The target is a colicin immunity domain-containing protein from Hymenobacter.

Target sequence: MNEANYRPIIEAYLGQQLSVDAYITAFMRQWKNDRDAQQPTSQQTTSDTLFARMMDRLFTSCDCYDENPEGPVGISESTLRDEVALFHPILWD

Starting nanobody (VHH), numbered sequentially rather than by an antibody scheme: QVQLQESGGGLVQAGGSLRLSCAASGGILSVFDVGWFRQAPGKEREFVAASSWNGGSTYYADSVRGRFTISRDNAKNTVYLEMNSLKPEDTAVYYCAASVHPIDPDTDLEDIEFWGQGTQVTVSS

Co-folded model of the target and the binder:
């Protein structure tokens, strides 16, 4: 199930049990696995869910992460962590 | 931090069976690839078995294929190694391992994030 696959990753990161690099690895791995399992054969309606859109946003933030952000591209870990922390209660509270 | 604790080791006669357990605390094993490694005296630590984070793949060293079975119980946050038809050459300290990176026969041991303390398995002839 899509939420059950992401919740442990997000909560482990917020609970400081994963480094930012381990979080990014686990999150992007799950996201790519879900994308690759979702072949366009018939039904695409589940890709429009609020949950799916929020995971797409977090994937983009993982992709933009830069340990040493310079210029207009790249986000810091504090920005990434704050975003994950904002999403958690929306999803599971 | 994730902590791994092995149990179930001991002394067994050749041809016997043991079941190793590895319980995790401080984190959820379903986030990780998990595996078992072993180290005999005077030898390097070697790969035994692994189970991918999503359950899609399992790997076994050639020396244990058909005799050992890795499994996990995410509800109990535990991974198991069922060892059957044990041989004296299986004598080693067995280590549980967890990583967000793949664990397979080609894995560099330095890339593994979490190790257990090890449990001794001794197979007498």
């Amino acid at each position: 199930m899509n939420e059950a696959n992401y919740r442990p990753i997000i909560e482990a990161y917020l609970g400081q049990q994963l480094s930012v690099d381990a979080y990014i690895t686990a999150f992007m791995r799950q996201w790519k696995n879900d994308r690759d399992a979702q072949q366009p054969t018939s039904q695409q309606t589940t890709s429009d869910t609020l949950f799916a859109r929020m995971m797409d946003r977090l994937f983009t933030s993982c992709d933009c992460y830069d340990e040493n952000p310079e210029g207009p591209v790249g986000i810091s870990e504090s920005t990434l962590r704050d975003e994950v922390a904002l999403f958690h209660p929306i999803l599971w509270d | 931090q994730v902590q791994l604790q092995e149990s179930g080791g001991g002394l067994v006669q050749a041809g016997g069976s043991l079941r190793l357990s590895c319980a995790a605390s401080g984190g959820i094993l379903s986030v990780f690839d998990v595996g078992w490694f072993r180290q005999a005296p005077g030898k390097e630590r070697e790969f035994v078995a692994a189970s991918s984070w999503n359950g899609g793949s399992t790997y076994y060293a050639d020396s244990v294929r058909g005799r050992f079975t890795i499994s996990r119980d995410n509800a109990k946050n535990t991974v198991y190694l069922e060892m059957n038809s044990l041989k004296p050459e299986d004598t080693a300290v067995y280590y549980c391992a967890a990583s967000v990176h793949p664990i397979d026969p080609d894995t560099d041991l330095e890339d593994i994030e979490f190790w257990g303390q090890g449990t001794q398995v001794t197979v007498s002839s």

All structures and binding outcomes here are a model's predictions, and none was measured at the bench.

The first mutant changed Ser30 to Trp in the binder's CDR1, where the serine had no steady contact with the target. It was predicted to bind worse than the starting design, and the model could not place it with confidence. The large indole ring may have been hard to accommodate in this part of the loop. The starting design remained the running best.

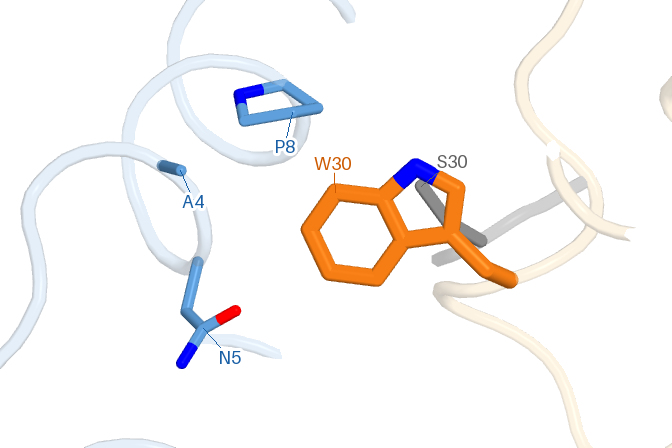
Ser30 to Trp near the target's Ala4, Asn5 and Pro8, with the old side chain in gray, the new one in orange and target residues in blue. Only one of the repeated predictions is pictured each time, with dashes for its possible hydrogen bonds; the text counts only contacts that most of the models share.

In CDR2, Trp53 to Glu replaced a ring that lay against the target's Arg29, Gln30 and Asn33. Predicted binding was weaker, and no reliable pose emerged. Glutamate could in principle pair with arginine, but the result suggested that a broad, flat surface against these long polar side chains was worth more than a complementary charge.

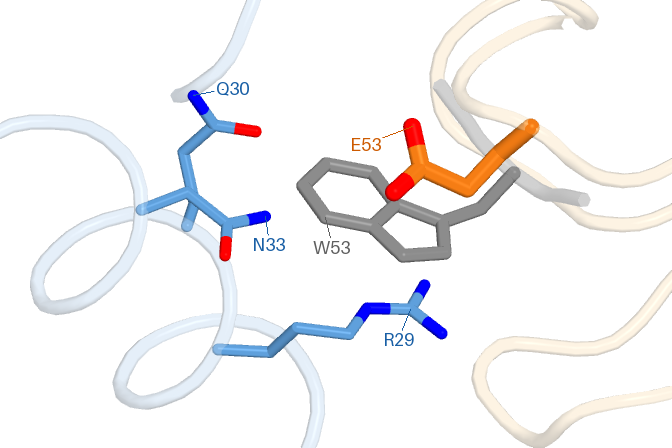
Trp53 to Glu, with the target's Arg29, Gln30 and Asn33.

Two CDR1 mutations were made together, Gly26 to Tyr and Gly27 to Phe. Both glycines only grazed the target's Gln17. The mutant scored below the running best, and its position on the target was uncertain. Two rings may have crowded the loop or denied it the backbone shapes that glycine allows, though their effects could not be separated.

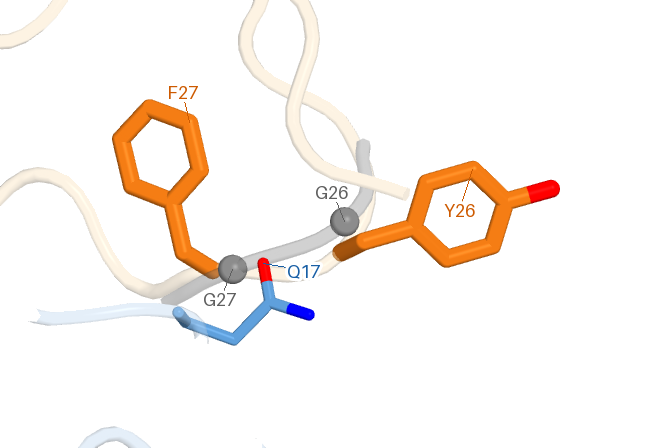
Gly26 to Tyr and Gly27 to Phe, with the target's Gln17.

Asn54 to Trp altered a CDR2 residue that lightly touched the target's Asn33. This mutant underperformed in silico and yielded no trustworthy complex. A second large ring directly beside the binder's Trp53 may have disturbed the way that residue sat on the target.

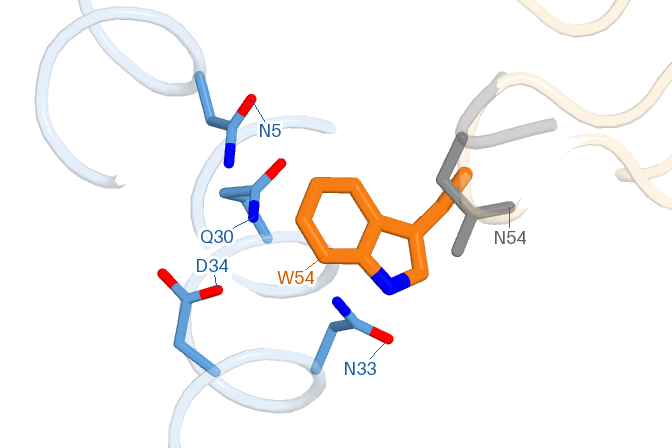
Asn54 to Trp, laid onto the earlier design's pose, with the target's Asn5, Gln30, Asn33 and Asp34.

In CDR3, Val100 to Tyr changed a residue that packed against the target's Ala22 and Thr25 and hydrogen-bonded to its Arg29 through the backbone. The mutant was predicted to bind worse, with no dependable pose. Valine probably fitted closely against these small helix residues, and tyrosine may have pushed the loop too far out to keep the backbone bond.

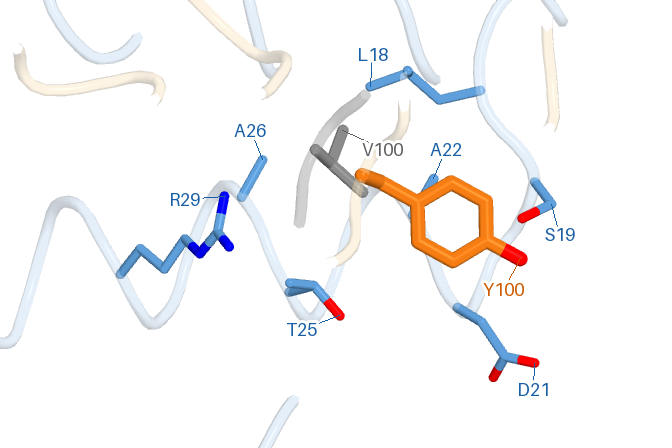
Val100 to Tyr, with the target's Leu18, Ser19, Asp21, Ala22, Thr25, Ala26 and Arg29.

Ile28 to Phe was made in CDR1, at a residue with no consistent target contact. Predicted binding was about the same. The new ring packed on the target's Pro8, a reasonable nonpolar partner, but this brought no clear gain and the mutation was not kept.

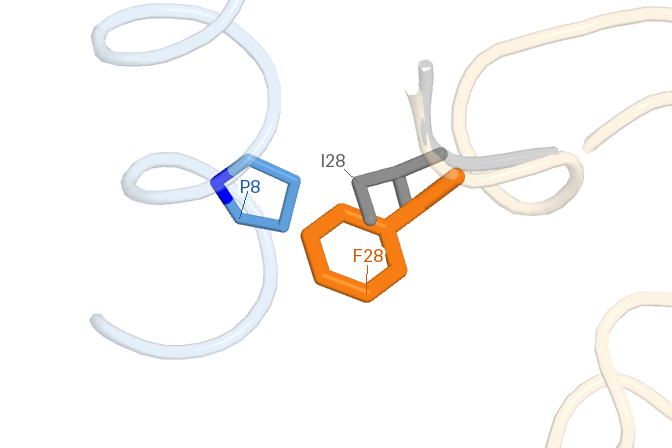
Ile28 to Phe, with the target's Pro8.

His101 to Glu replaced a CDR3 side chain that rested on the target's Thr25. The mutant scored level with the running best, which was still the starting design. Glutamate only brushed Thr25, so the histidine's packing there seemed to contribute little.

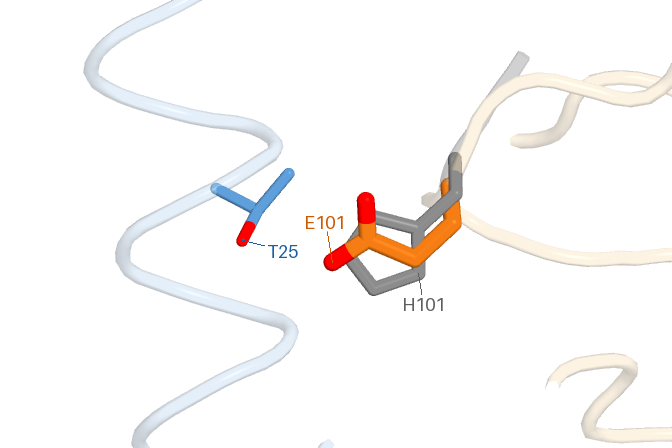
His101 to Glu, with the target's Thr25.

The next mutant combined Phe32 to Ile in CDR1 with Glu113 to Ile in CDR3. Phe32 had packed on the target's Leu18, while Glu113 had barely reached its Ala22. Predicted binding was far stronger, and this became the running best.

The pose shifted. Ile113 took over the packing on the target's Leu18, and Ile32 was left just touching its Arg29. The binder's Gln1 now packed on the target's Gln17, Val2 formed a backbone hydrogen bond to that same glutamine, and Ile28 settled on the target's Ile9. In exchange, the binder's Val31 lost the target's Pro8 and Ile9, and Trp53 lost its Gln30. Replacing a charge with a hydrophobic side chain beside Leu18 plausibly favored the new arrangement, but neither mutation was tested alone.

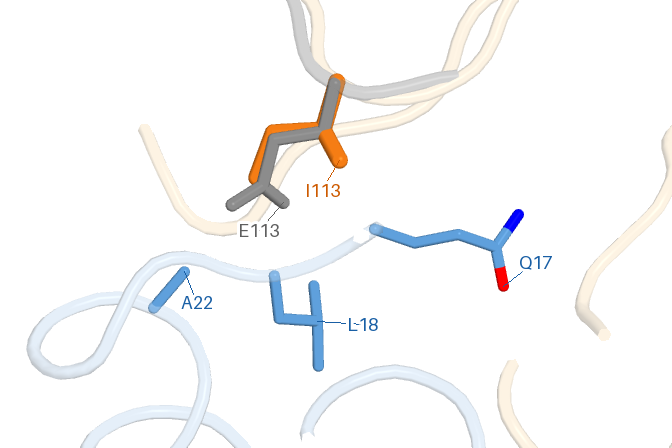
Glu113 to Ile, with the old binder laid onto the new pose and the target's Gln17, Leu18 and Ala22 drawn.

On this new background, Pro102 to Glu changed a CDR3 residue that had no stable contact with the target. The mutant was predicted to bind about as well and was not adopted. Glutamate found no partner either, although the binder's Val31 regained the target's Ile9. The position appeared to lie outside the interface.

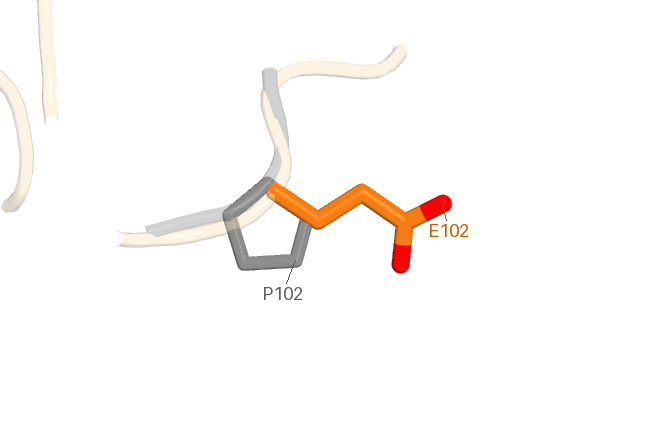
Pro102 to Glu, with no target residue close enough to be drawn.

Ile113 to Asp replaced the CDR3 side chain that packed on the target's Leu18. It scored far below the running best, and the model no longer settled on a pose. A short, charged side chain is a poor partner for leucine, and with Phe32 already gone, the binder may have had too little nonpolar surface left to cover it.

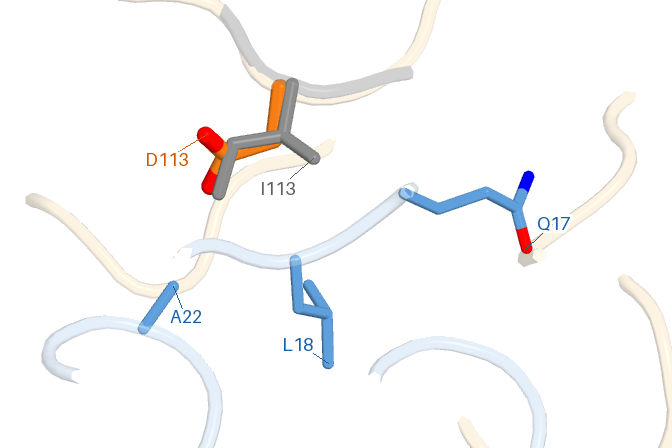
Ile113 to Asp, laid onto the earlier design's pose, with the target's Gln17, Leu18 and Ala22.

Gly27 to Lys was made in CDR1, where the glycine now skimmed the target's Ala4, Asn5 and Pro8. Predicted binding was much weaker. The lysine made no steady contact, and the pose moved. The binder's Gln1 and Val2 lost their hold on the target's Gln17, and Ile28 came off its Ile9. New packing of Val31 on the target's Ile9, and of Trp53 on its Gln30 and Asn33, did not compensate. The loop may have needed glycine's small size or flexibility here, which would also fit the earlier mutant carrying Phe27.

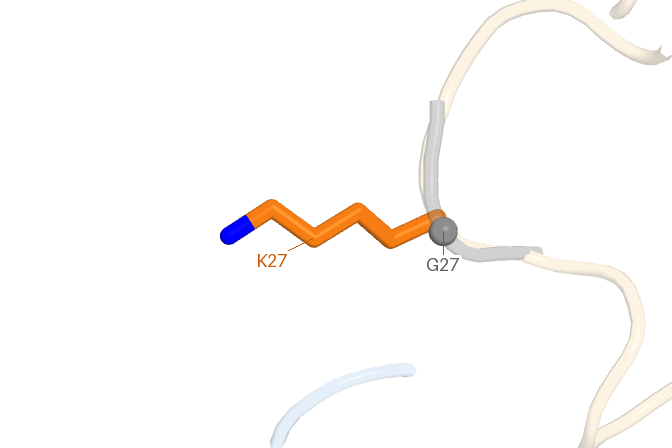
Gly27 to Lys, with the old binder laid onto the new pose and no target residue near enough to be drawn.

Pro102 to Glu was then paired with Ile113 to Asn. In the running best, the proline made no steady target contact and the isoleucine lay on the target's Leu18. The pair underperformed by a wide margin in silico and could not be placed reliably. Since Glu102 alone had been neutral, Asn113 was the likelier cause. Asparagine is uncharged, so the trouble with Asp113 was probably not charge alone, but also the loss of hydrophobic packing.

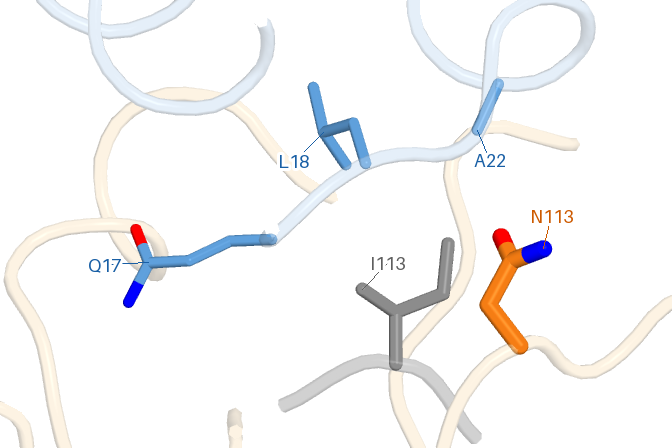
Ile113 to Asn, with the target's Gln17, Leu18 and Ala22.

Another double mutant carried Trp53 to Tyr in CDR2 and Ile113 to Leu in CDR3, whose old side chains packed on the target's Arg29 and Leu18, respectively. Predicted binding was essentially unchanged, and the running best stood. Tyr53 kept the contact with Arg29, while Leu113 packed on the target's Ala22 instead of Leu18. The binder's Val2, Ile28 and Val31 gained packing on the target's Gln17, Pro8 and Ile9, in that order, and the binder's Ser30 lost a hydrogen bond to the target's Gln30. Keeping an aromatic at 53 and an aliphatic side chain at 113 seemed sufficient, at least in combination.

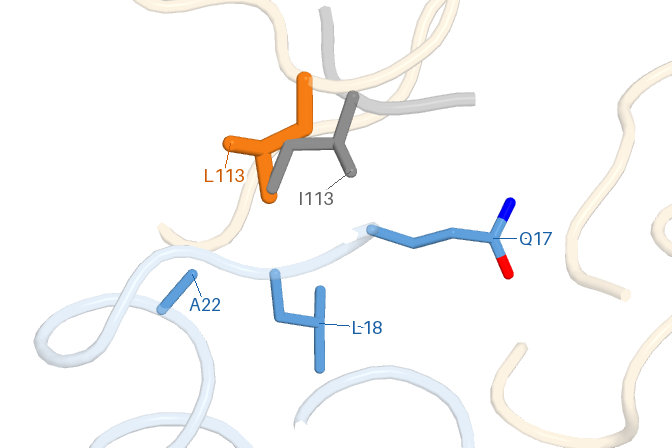
Ile113 to Leu, with the target's Gln17, Leu18 and Ala22.

Val34 to Ala shortened a CDR1 residue with no lasting contact to the target. The mutant outperformed the running best in silico and replaced it. Ala34 made no steady contact either. The binder's Val31 picked up the target's Ile9, but that had also happened in mutants that gained nothing, so the contacts did not explain the result. A smaller side chain may have let the loop settle differently against the nanobody's core.

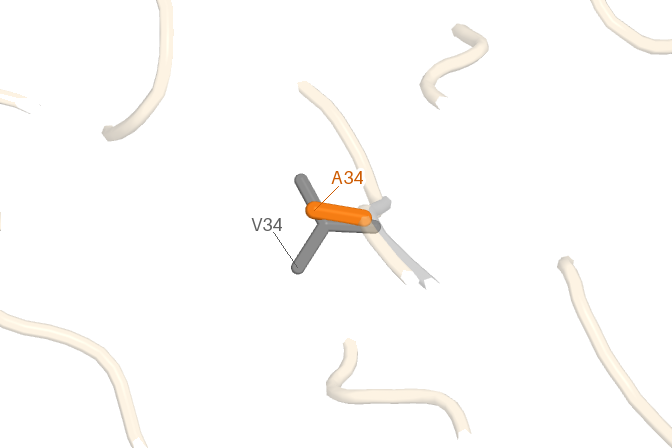
Val34 to Ala, with no target residue within drawing distance.

Pro102 to Glu was tried again, now with Ala34 in place and the proline still making no steady target contact. It scored about even with the running best and was left out. The glutamate again engaged nothing, consistent with a tolerant position away from the target.

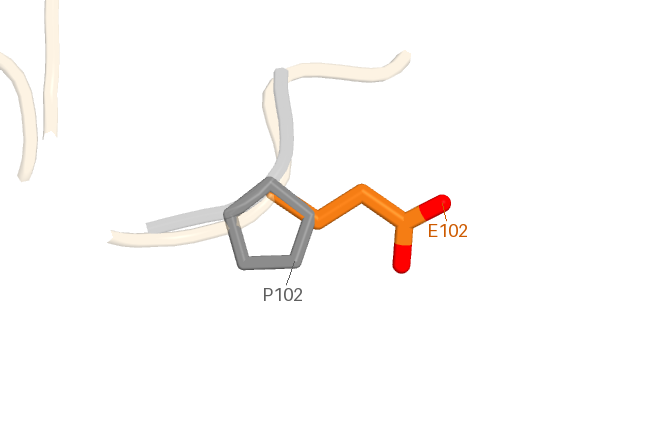
Pro102 to Glu in the Ala34 design, with no target residue close enough to show.

Ile28 to Glu in CDR1 was combined with Phe114 to Met in CDR3. Ile28 had packed on the target's Ile9, and Phe114 on its Gln17 and Leu18. The mutant was predicted to bind far worse, and no convincing pose was found. One mutation put a charge against a nonpolar patch, and the other exchanged a rigid ring for a flexible chain. Either or both could have been responsible.

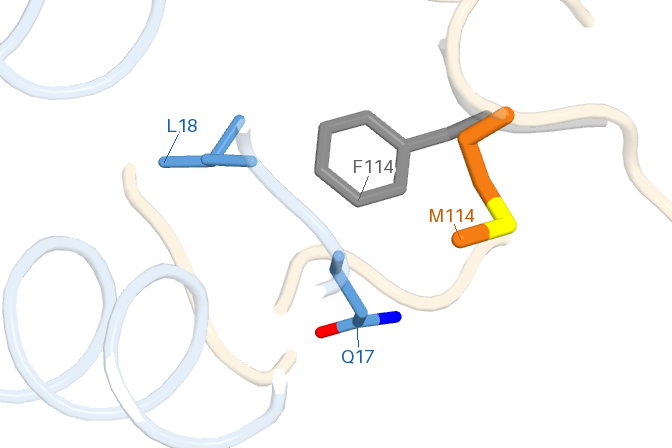
Phe114 to Met, laid onto the earlier design's pose, with the target's Gln17 and Leu18.

Gly26 to Leu and Ile28 to Gln were made together in CDR1, where the glycine grazed the target's Pro8 and the isoleucine rested on its Ile9. Predicted binding was again much weaker, and the placement was unreliable. A polar residue at 28 would be expected to suit Ile9 poorly, but added bulk at 26 was an equally possible cause.

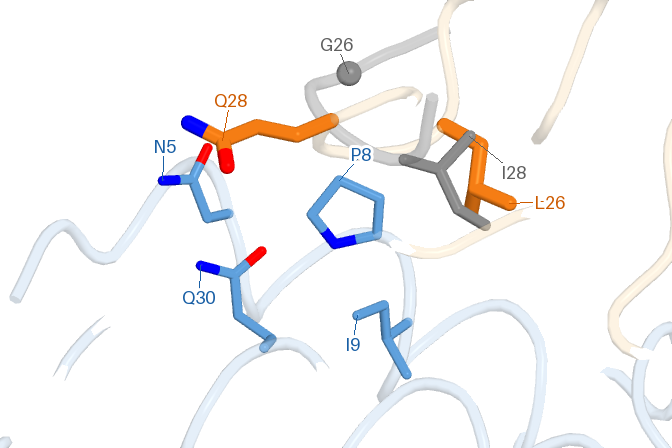
Ile28 to Gln and Gly26 to Leu, with the target's Asn5, Pro8, Ile9 and Gln30.

Gly26 to Tyr was then tested alone, replacing the glycine that lightly touched the target's Pro8. It scored far below the running best. Despite its size, the tyrosine still only brushed Pro8, and the hydrogen bond between the binder's Ser30 and the target's Gln30 disappeared. That bond had been lost before at no clear cost, so the contacts explained little. The ring may have strained the loop while adding no useful packing.

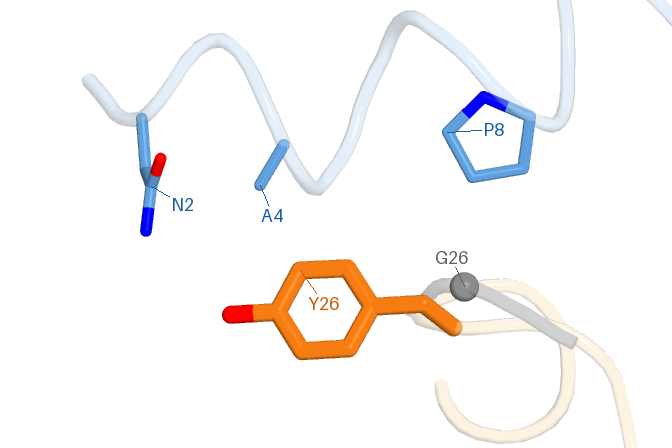
Gly26 to Tyr, with the target's Asn2, Ala4 and Pro8.

Gly26 to Ser changed the same glycine at the edge of the target's Pro8. The mutant was predicted to bind better and became the running best. Serine itself hardly touched Pro8, and the gains lay elsewhere. The binder's Gln1 hydrogen-bonded to the backbone of the target's Gly15, Val2 packed on the target's Gln17, and Ile28 packed on its Pro8. Meanwhile, the binder's Ser30 lost its bond to the target's Gln30, and Val31 lost packing on the target's Ala26 and Arg29. A small side chain may have steadied the loop and the nearby N-terminus without the bulk of tyrosine or leucine.

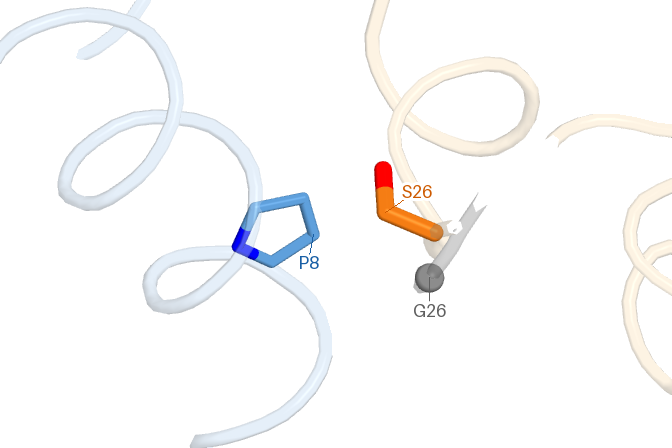
Gly26 to Ser, with the old binder laid onto the new pose and the target's Pro8 drawn.

This mutant was the best overall, carrying Gly26 to Ser, Phe32 to Ile, Val34 to Ala and Glu113 to Ile. It was predicted to bind far better than the starting design, with a confidently modelled interface.

Final sequence: QVQLQESGGGLVQAGGSLRLSCAASSGILSVIDAGWFRQAPGKEREFVAASSWNGGSTYYADSVRGRFTISRDNAKNTVYLEMNSLKPEDTAVYYCAASVHPIDPDTDLEDIIFWGQGTQVTVSS

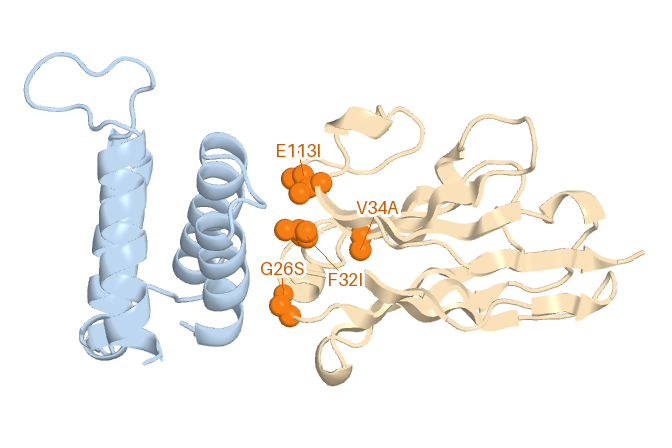
The final complex, with the target in pale blue, the binder in pale orange and side chains that differ from the start as orange spheres.

The predictions favored a binder that covered two nonpolar patches on this target. At the loop bearing the target's Gln17 and Leu18, the binder's Ile113 packed on Leu18 and Phe114 on both, while Gln1 and Val2 added packing and hydrogen bonds around the target's Gln17 and Gly15. On the helix bearing the target's Asn5, Pro8 and Ile9, the binder supplied the branched hydrophobic side chains of Ile28 and Val31. The target's Arg29 was held by backbone hydrogen bonds from the binder's Val31 and Val100 and by the ring of Trp53, which also reached the target's Asn33. The compact Val100 fitted against the target's Ala22, Thr25 and Ala26.

In the binder, the predictions thus favored an aliphatic side chain at 113, an aromatic at 53, valine at 100, glycine at 27 and small residues at 26 and 34. They also supported keeping 28 hydrophobic and 114 aromatic, though the mutations that argued for this were only tested in pairs. Positions 101 and 102 tolerated glutamate. The changes to avoid were polar or charged residues at 113, glutamate at 53, lysine at 27 and bulky rings at 26, 30, 54 or 100.